# Recognition of molybdopterin-guanine dinucleotide biosynthesis protein A by a nanobody

The target, molybdopterin-guanine dinucleotide biosynthesis protein A from the Terrabacteria group: MKNIEAVVLAAGYSSRAGAFKPGLDLGGKTVIERCLEGMLPLCDRVIVVGGYQIERLYQILAQYPSVEIVLNRRYVEGMFSSVKVGMSQAKAERILFTPGDHPLISQEVCRSLLRVDGDIVIPTFNGRKGHPVLLTRQIAQEILLENDDSNLRDYIQKKGYQTLAVTDEGILIDLDTKEDYQRIVERVRLTRGRG

The starting nanobody: QVQLQESGGGLVQAGGSLRLSCAASGTIFRIIAAGWYRQAPGKERELVAGIDSDGLSNYADSVKGRFTISRDNAKNTVYLQMNSLKPEDTAVYYCAVVSYGIGESGSLTSYWGQGTQVTVSS

The site was largely helical. Target Leu144 and Leu145 formed a nonpolar patch, met by the binder's CDR1, CDR3 and framework Tyr37. CDR2 faced target Lys91, Arg137, Gln138, Gln141 and Glu142, while CDR3 ran across target Lys84, Val85 and Ser88 and reached the loop residues Arg73, Arg74 and Asp148.

All structures and outcomes here came from a predictive model and may not reflect real binding. Residues are numbered sequentially along each chain, not by an antibody scheme. Every swap was made in the binder, and each variant was compared with the parent sequence, the best design up to that point.

## 1. Ala34Val, Tyr100Trp, Ser107Ala

Binder Ala34 had grazed target Leu145, Tyr100 had brushed target Ser88 and Gln89, and Ser107 had rested on target Arg74. In silico, this variant's affinity fell far below that of the parent sequence. No reliable pose emerged, so the contacts could not explain the loss. Added bulk at 34 or 100 was one possibility.

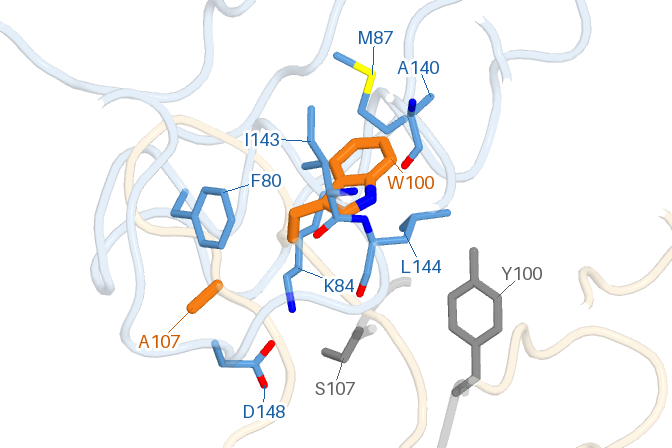
Tyr100Trp and Ser107Ala overlaid on the parent pose near target Lys84, Met87 and Leu144, with old side chains gray, new ones orange and target residues blue. Each close-up shows one of several predicted models, with close polar atoms joined by dashes; the text follows the consensus of the predictions, so the two can differ.

## 2. Gly35Glu, Ser53Arg, Asn58Gln, Ser107Thr

Binder Gly35 had skimmed target Leu145, and Ser107 had lain against target Arg74. Ser53 had hydrogen-bonded to target Lys91, and Asn58 to target Glu142 while touching Gln138. For this variant, binding probably deteriorated. Its position on the target was uncertain, but an arginine beside Lys91 or a glutamate beside Leu145 could each have been a chemical mismatch.

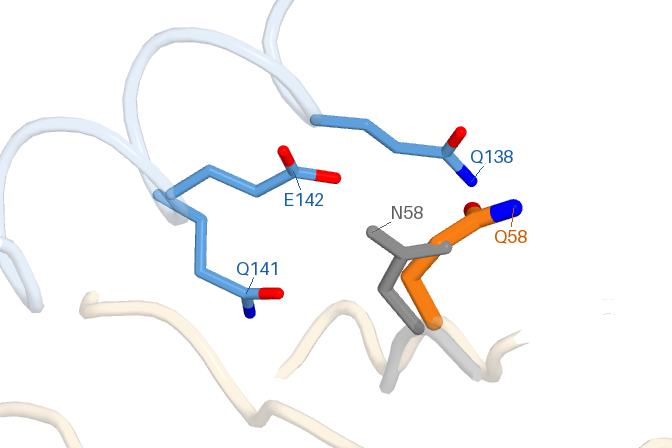
Asn58Gln overlaid on the parent pose, with target Gln138, Gln141 and Glu142.

## 3. Ala33Val, Asn58Phe, Ser107Glu

Binder Ala33 had sat on target Leu144 and Leu145, Asn58 on target Gln138 and Glu142, and Ser107 on target Arg74. With these swaps, predicted binding improved greatly, and the variant became the parent sequence.

Val33 stayed on the leucines, Phe58 spread across target Gln138, Gln141, Glu142 and Leu145, and Glu107 lay against both Arg73 and Arg74. Broader packing apparently outweighed the loss of hydrogen bonds at binder positions 56, 58 and 110, though no swap was tested alone.

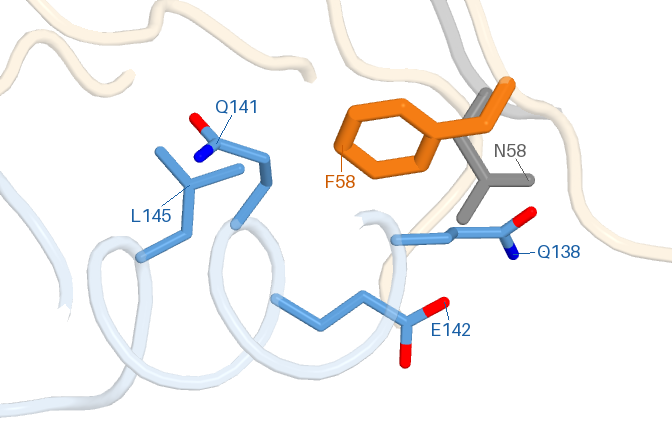
Asn58Phe with target Gln138, Gln141, Glu142 and Leu145.

## 4. Arg30Thr, Val33Ile, Phe58Leu, Thr109Tyr

Binder Arg30 had made no lasting contact, and Thr109 had only grazed target Arg74. Val33 had covered the target leucines, and Phe58 the stretch from Gln138 to Leu145. Following these swaps, the binder was expected to bind more weakly.

Ile33 added target Gln141 and Tyr109 settled on Arg74, but Leu58 fell short of target Leu145, as did binder Val98. Poorer coverage of that leucine may have cost more than the new contacts returned.

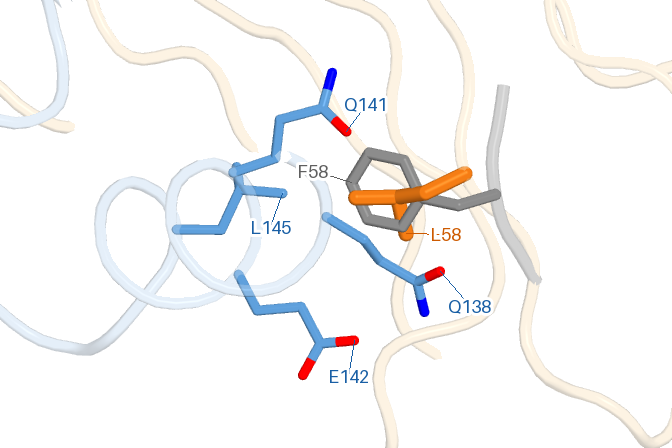
Phe58Leu with target Gln138, Gln141, Glu142 and Leu145.

## 5. Ala34Leu, Asp54Glu, Glu107Asp

Binder Ala34 had lain at the edge of target Leu145, Asp54 had formed a salt bridge with target Arg137, and Glu107 had rested on target Arg73 and Arg74. Due to these swaps, the modelled interaction was severely undermined.

Glu54 kept its bridge, and Asp107 and binder Glu104 gained bridges to Arg74 and Arg73, respectively, while Ser110 lost its bond to target Asp148. These contacts hardly explained so large a drop. Leu34 gained no packing and may have crowded the binder's own fold.

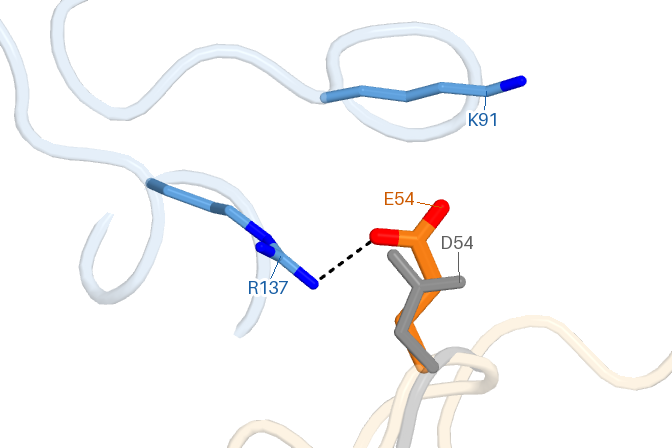
Asp54Glu with target Lys91 and Arg137.

## 6. Arg30Thr, Val33Ile, Ser110Glu

Binder Arg30 had no steady partner, Val33 had lain on the target leucines, and Ser110 had hydrogen-bonded to target Asp148. In silico, affinity declined relative to the parent sequence.

Glu110 bridged to target Lys84 and bonded to the Asp148 backbone, but also placed its charge near the Asp148 carboxylate. Repulsion was a plausible cause, although the other two swaps, shared with variant 4, could equally have been responsible.

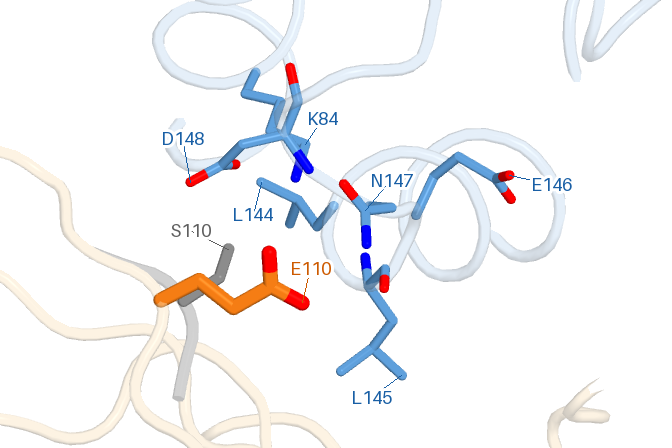
Ser110Glu with target Lys84 and the segment from Leu144 to Asp148.

## 7. Asp52Trp, Glu107Gln, Leu108Gln

Binder Asp52 had paired with target Arg137 and touched Gln141. Glu107 had lain on target Arg73 and Arg74, and Leu108 on target Lys84, Val85 and Ser88. For this variant, binding probably deteriorated sharply, and the model found no dependable arrangement. Removing acids that faced arginines and making position 108 polar may all have contributed.

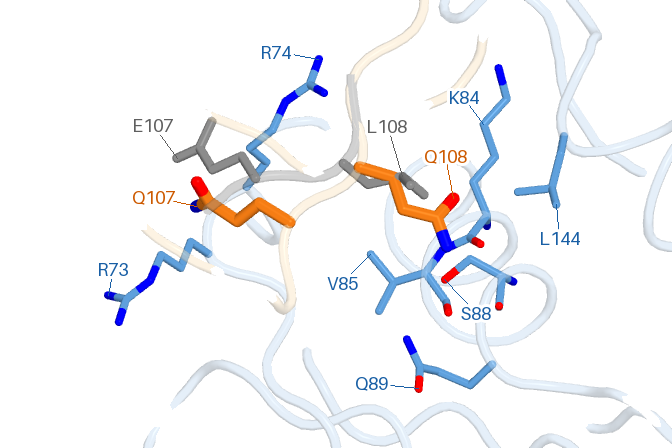
Leu108Gln and Glu107Gln overlaid on the parent pose, with target Arg73, Arg74, Lys84, Val85 and Ser88.

## 8. Arg30Tyr, Ile32Val, Leu108Met, Ser110Phe

Binder Arg30 had held no steady contact, Ile32 had pressed on target Ser88, Leu108 had covered target Lys84, Val85 and Ser88, and Ser110 had bonded to target Asp148. With these swaps, computed binding weakened greatly.

Met108 extended to target Leu144, but Val32 only brushed Ser88 and binder Glu107 left target Arg73. Phe110 leaned on target Leu145 and gave up the hydrogen bond, perhaps a poor exchange beside a polar loop.

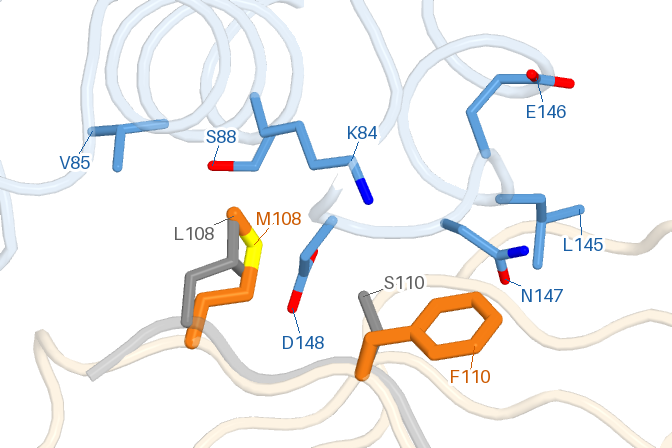
Leu108Met and Ser110Phe with target Lys84, Val85, Ser88, Leu145 and Asp148.

## 9. Gly35Lys, Asp52Glu, Ser105Pro, Leu108Tyr

Binder Gly35 had skimmed target Leu145, Asp52 had bridged to target Arg137, the Ser105 backbone had bonded to target Arg73, and Leu108 had sat over target Val85. Following these swaps, the binder was predicted to bind far more weakly. Without a trustworthy pose the cause stayed open. Proline could have distorted CDR3, and the larger side chains may have lacked room.

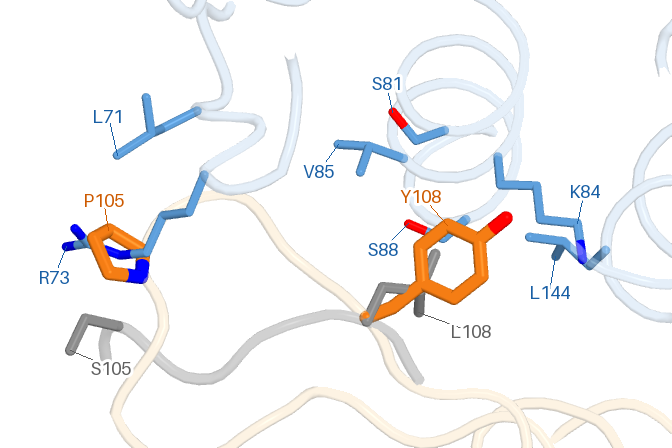
Leu108Tyr and Ser105Pro overlaid on the parent pose, with target Arg73, Lys84, Val85 and Ser88.

## 10. Ala34Ser, Ser53Asp, Leu56Phe

Binder Ala34 and Ser53 had made only glancing contact with target Leu145 and Lys91, respectively, and Leu56 no longer had a steady partner. Due to these swaps, the modelled interaction was reinforced, and all three passed into the parent sequence.

Asp53 formed a salt bridge with Lys91, Phe56 lay on target Arg137 and Gln138, and Ser34 remained peripheral. The gain plausibly came from matching the lysine's charge and laying a flat ring over long polar side chains.

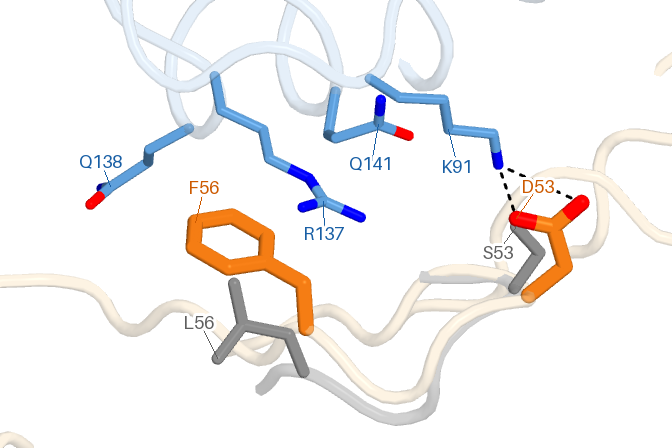
Leu56Phe and Ser53Asp with target Lys91, Arg137, Gln138 and Gln141.

## 11. Ser34Leu, Val98Gln, Ser105Asp

Binder Ser34 had grazed target Leu145, Val98 had pressed against it, and the Ser105 backbone had bonded to target Arg73. In silico, affinity dropped far below that of the parent sequence.

Asp105 added a salt bridge to Arg73, but Gln98 shifted from Leu145 to Leu144. A polar amide on the nonpolar patch may have been costly, and leucine at 34 again accompanied a large loss.

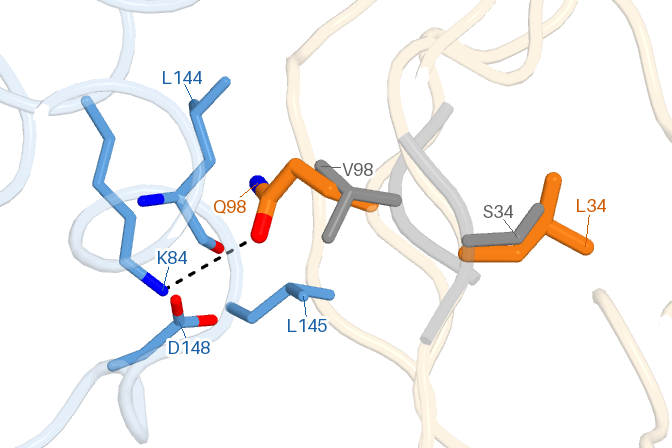
Val98Gln and Ser34Leu with target Lys84, Leu144, Leu145 and Asp148.

## 12. Arg30Ser, Ile32Tyr, Ser105Trp, Leu108Glu

Binder Arg30 had brushed target Gln89, Ile32 had rested on target Ser88, and Leu108 had covered target Lys84, Val85 and Ser88. The backbones of Ser105 and Leu108 had bonded to target Arg73 and Arg74, respectively. For this variant, binding probably deteriorated badly. No convincing pose was found, but a charge against Val85 or the bulky new rings could have disrupted the fit.

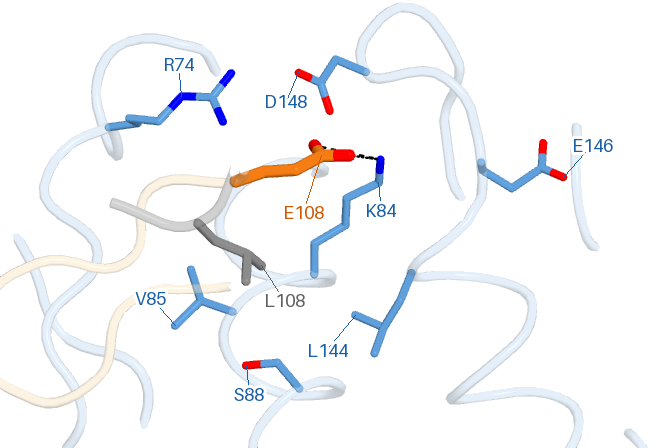
Leu108Glu with target Arg74, Lys84, Val85, Ser88 and Leu144.

## 13. Arg30Ser, Asp52Asn, Phe58Tyr

Binder Arg30 had lightly touched target Gln89, Asp52 had paired with target Arg137, and Phe58 had spanned target Gln138 to Leu145. With these swaps, predicted binding weakened greatly.

Asn52 lost the salt bridge, and binder Asp53 and Asp54 lost theirs to target Lys91. Tyr58 bonded to the backbone of target Gln141 but left Leu145. Neutralizing one acid may have loosened the whole charged cluster, with lost packing adding to the cost.

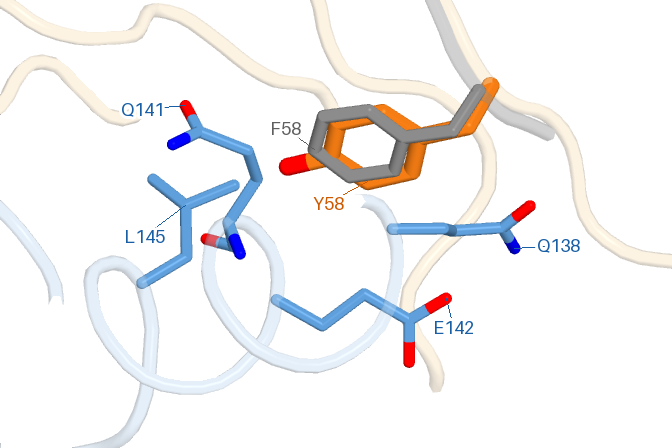
Phe58Tyr with target Gln138, Gln141, Glu142 and Leu145.

## 14. Tyr100Lys, Leu108Phe, Ser110Met

Binder Tyr100 had hydrogen-bonded to target Ser88 and Gln89, Leu108 had covered target Lys84, Val85 and Ser88, and Ser110 had lain loosely near target Asp148. Following these swaps, the binder was expected to bind more weakly.

Lys100 only grazed Gln89. Phe108 kept the packing but not the backbone bond to target Arg74, and Ser105 lost its bond to Arg73. Met110 reached target Leu145 while binder Tyr37 stopped packing there. CDR3 seemed to have traded polar anchors for little gain.

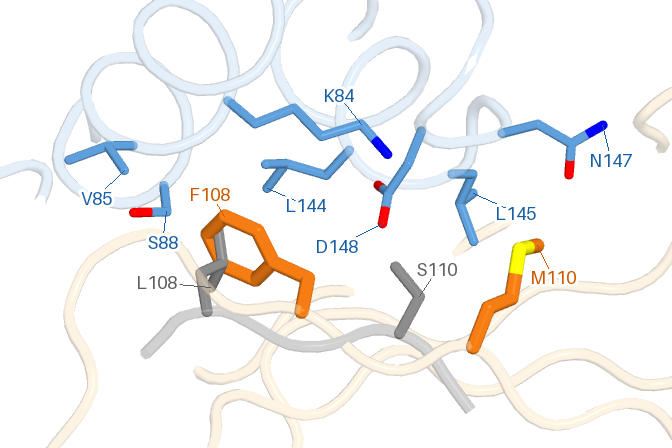
Leu108Phe and Ser110Met with target Lys84, Val85, Ser88, Leu145 and Asp148.

## 15. Ser34Phe, Asp52Glu, Ser110Phe

Binder Ser34 had grazed target Leu145, Asp52 had bridged to target Arg137, and Ser110 had brushed target Lys84, Leu144 and Asp148. Due to these swaps, the computed interaction was severely undermined.

Glu52 bridged to both Arg137 and target Lys91, while binder Asp54 lost Lys91. Phe110 lay on Leu145, and Phe34 gained nothing. The contacts did not account for the size of the loss, though it fitted the pattern of bulk at 34 faring poorly.

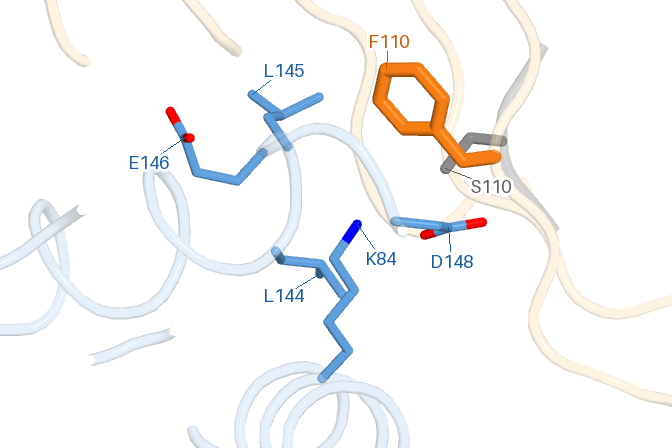
Ser110Phe with target Lys84, Leu144, Leu145, Glu146 and Asp148.

## 16. Phe29Gly, Ile32Val, Asp54Gly, Ser110Gln

Binder Phe29 had no steady partner, Ile32 had rested on target Ser88, Asp54 had bridged to target Lys91 and Arg137, and Ser110 had lain loosely near target Asp148. In silico, affinity improved over the parent sequence, and the swaps were kept.

Gln110 hydrogen-bonded to the backbone of target Leu145, Glu146 and Asp148, plausibly offering glutamate's reach without its repulsion. Val32 stayed on Ser88. Gly54 gave up its bridges, perhaps affordably because binder Asp52 and Asp53 still paired with Arg137 and Lys91.

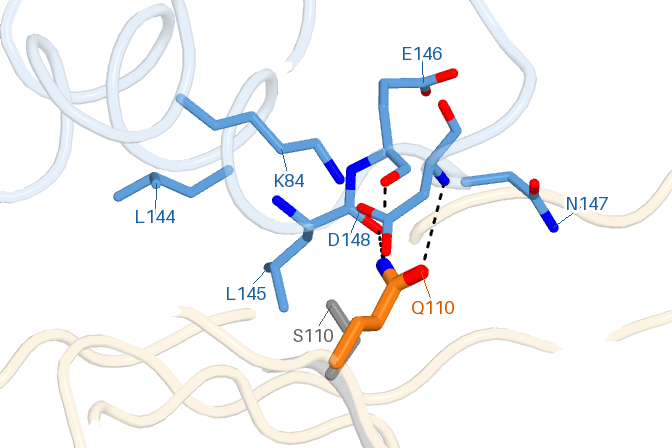
Ser110Gln with target Lys84 and the segment from Leu144 to Asp148.

## What the target wanted

Variant 16, which also carried the swaps of variants 3 and 10, was the best design. It had a confidently modelled interface and was predicted to bind far better than the starting nanobody.

Its sequence: QVQLQESGGGLVQAGGSLRLSCAASGTIGRIVVSGWYRQAPGKERELVAGIDDGGFSFYADSVKGRFTISRDNAKNTVYLQMNSLKPEDTAVYYCAVVSYGIGESGELTQYWGQGTQVTVSS

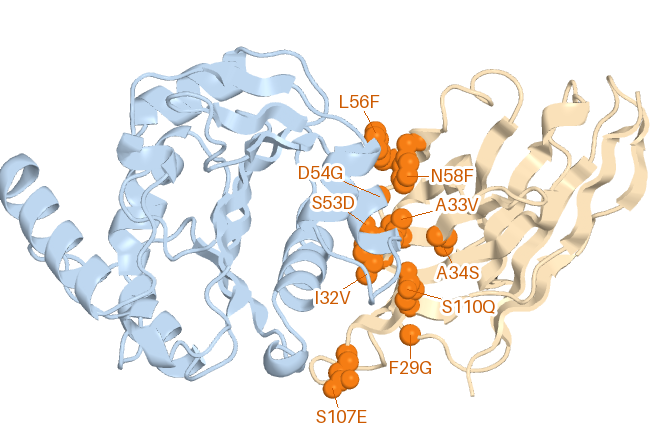
The final complex, with the target pale blue, the binder pale orange and side chains that differ from the start as orange spheres.

Because swaps came in groups, the preferences at single positions remained inferences. The predictions favored nonpolar cover for target Leu144 and Leu145, supplied by binder Val33, Tyr37, Phe58 and Val98. In CDR2, they favored aspartates at 52 and 53 opposite target Arg137 and Lys91, and phenylalanines at 56 and 58 along the helix bearing Gln138. Elsewhere they favored binder Val32, Tyr100 and Leu108 around target Ser88, Glu107 beside target Arg73 and Arg74, and a neutral amide at 110 for the backbone near target Asp148.

They disfavored variants that placed anything larger than serine at 34, put a long charged residue at 35, replaced Asp52, Phe58 or Leu108, or put an acidic or large nonpolar side chain at 110. Extra salt bridges were no guarantee of better predicted binding, whereas the favored designs all combined matched charges with close packing on target Leu145.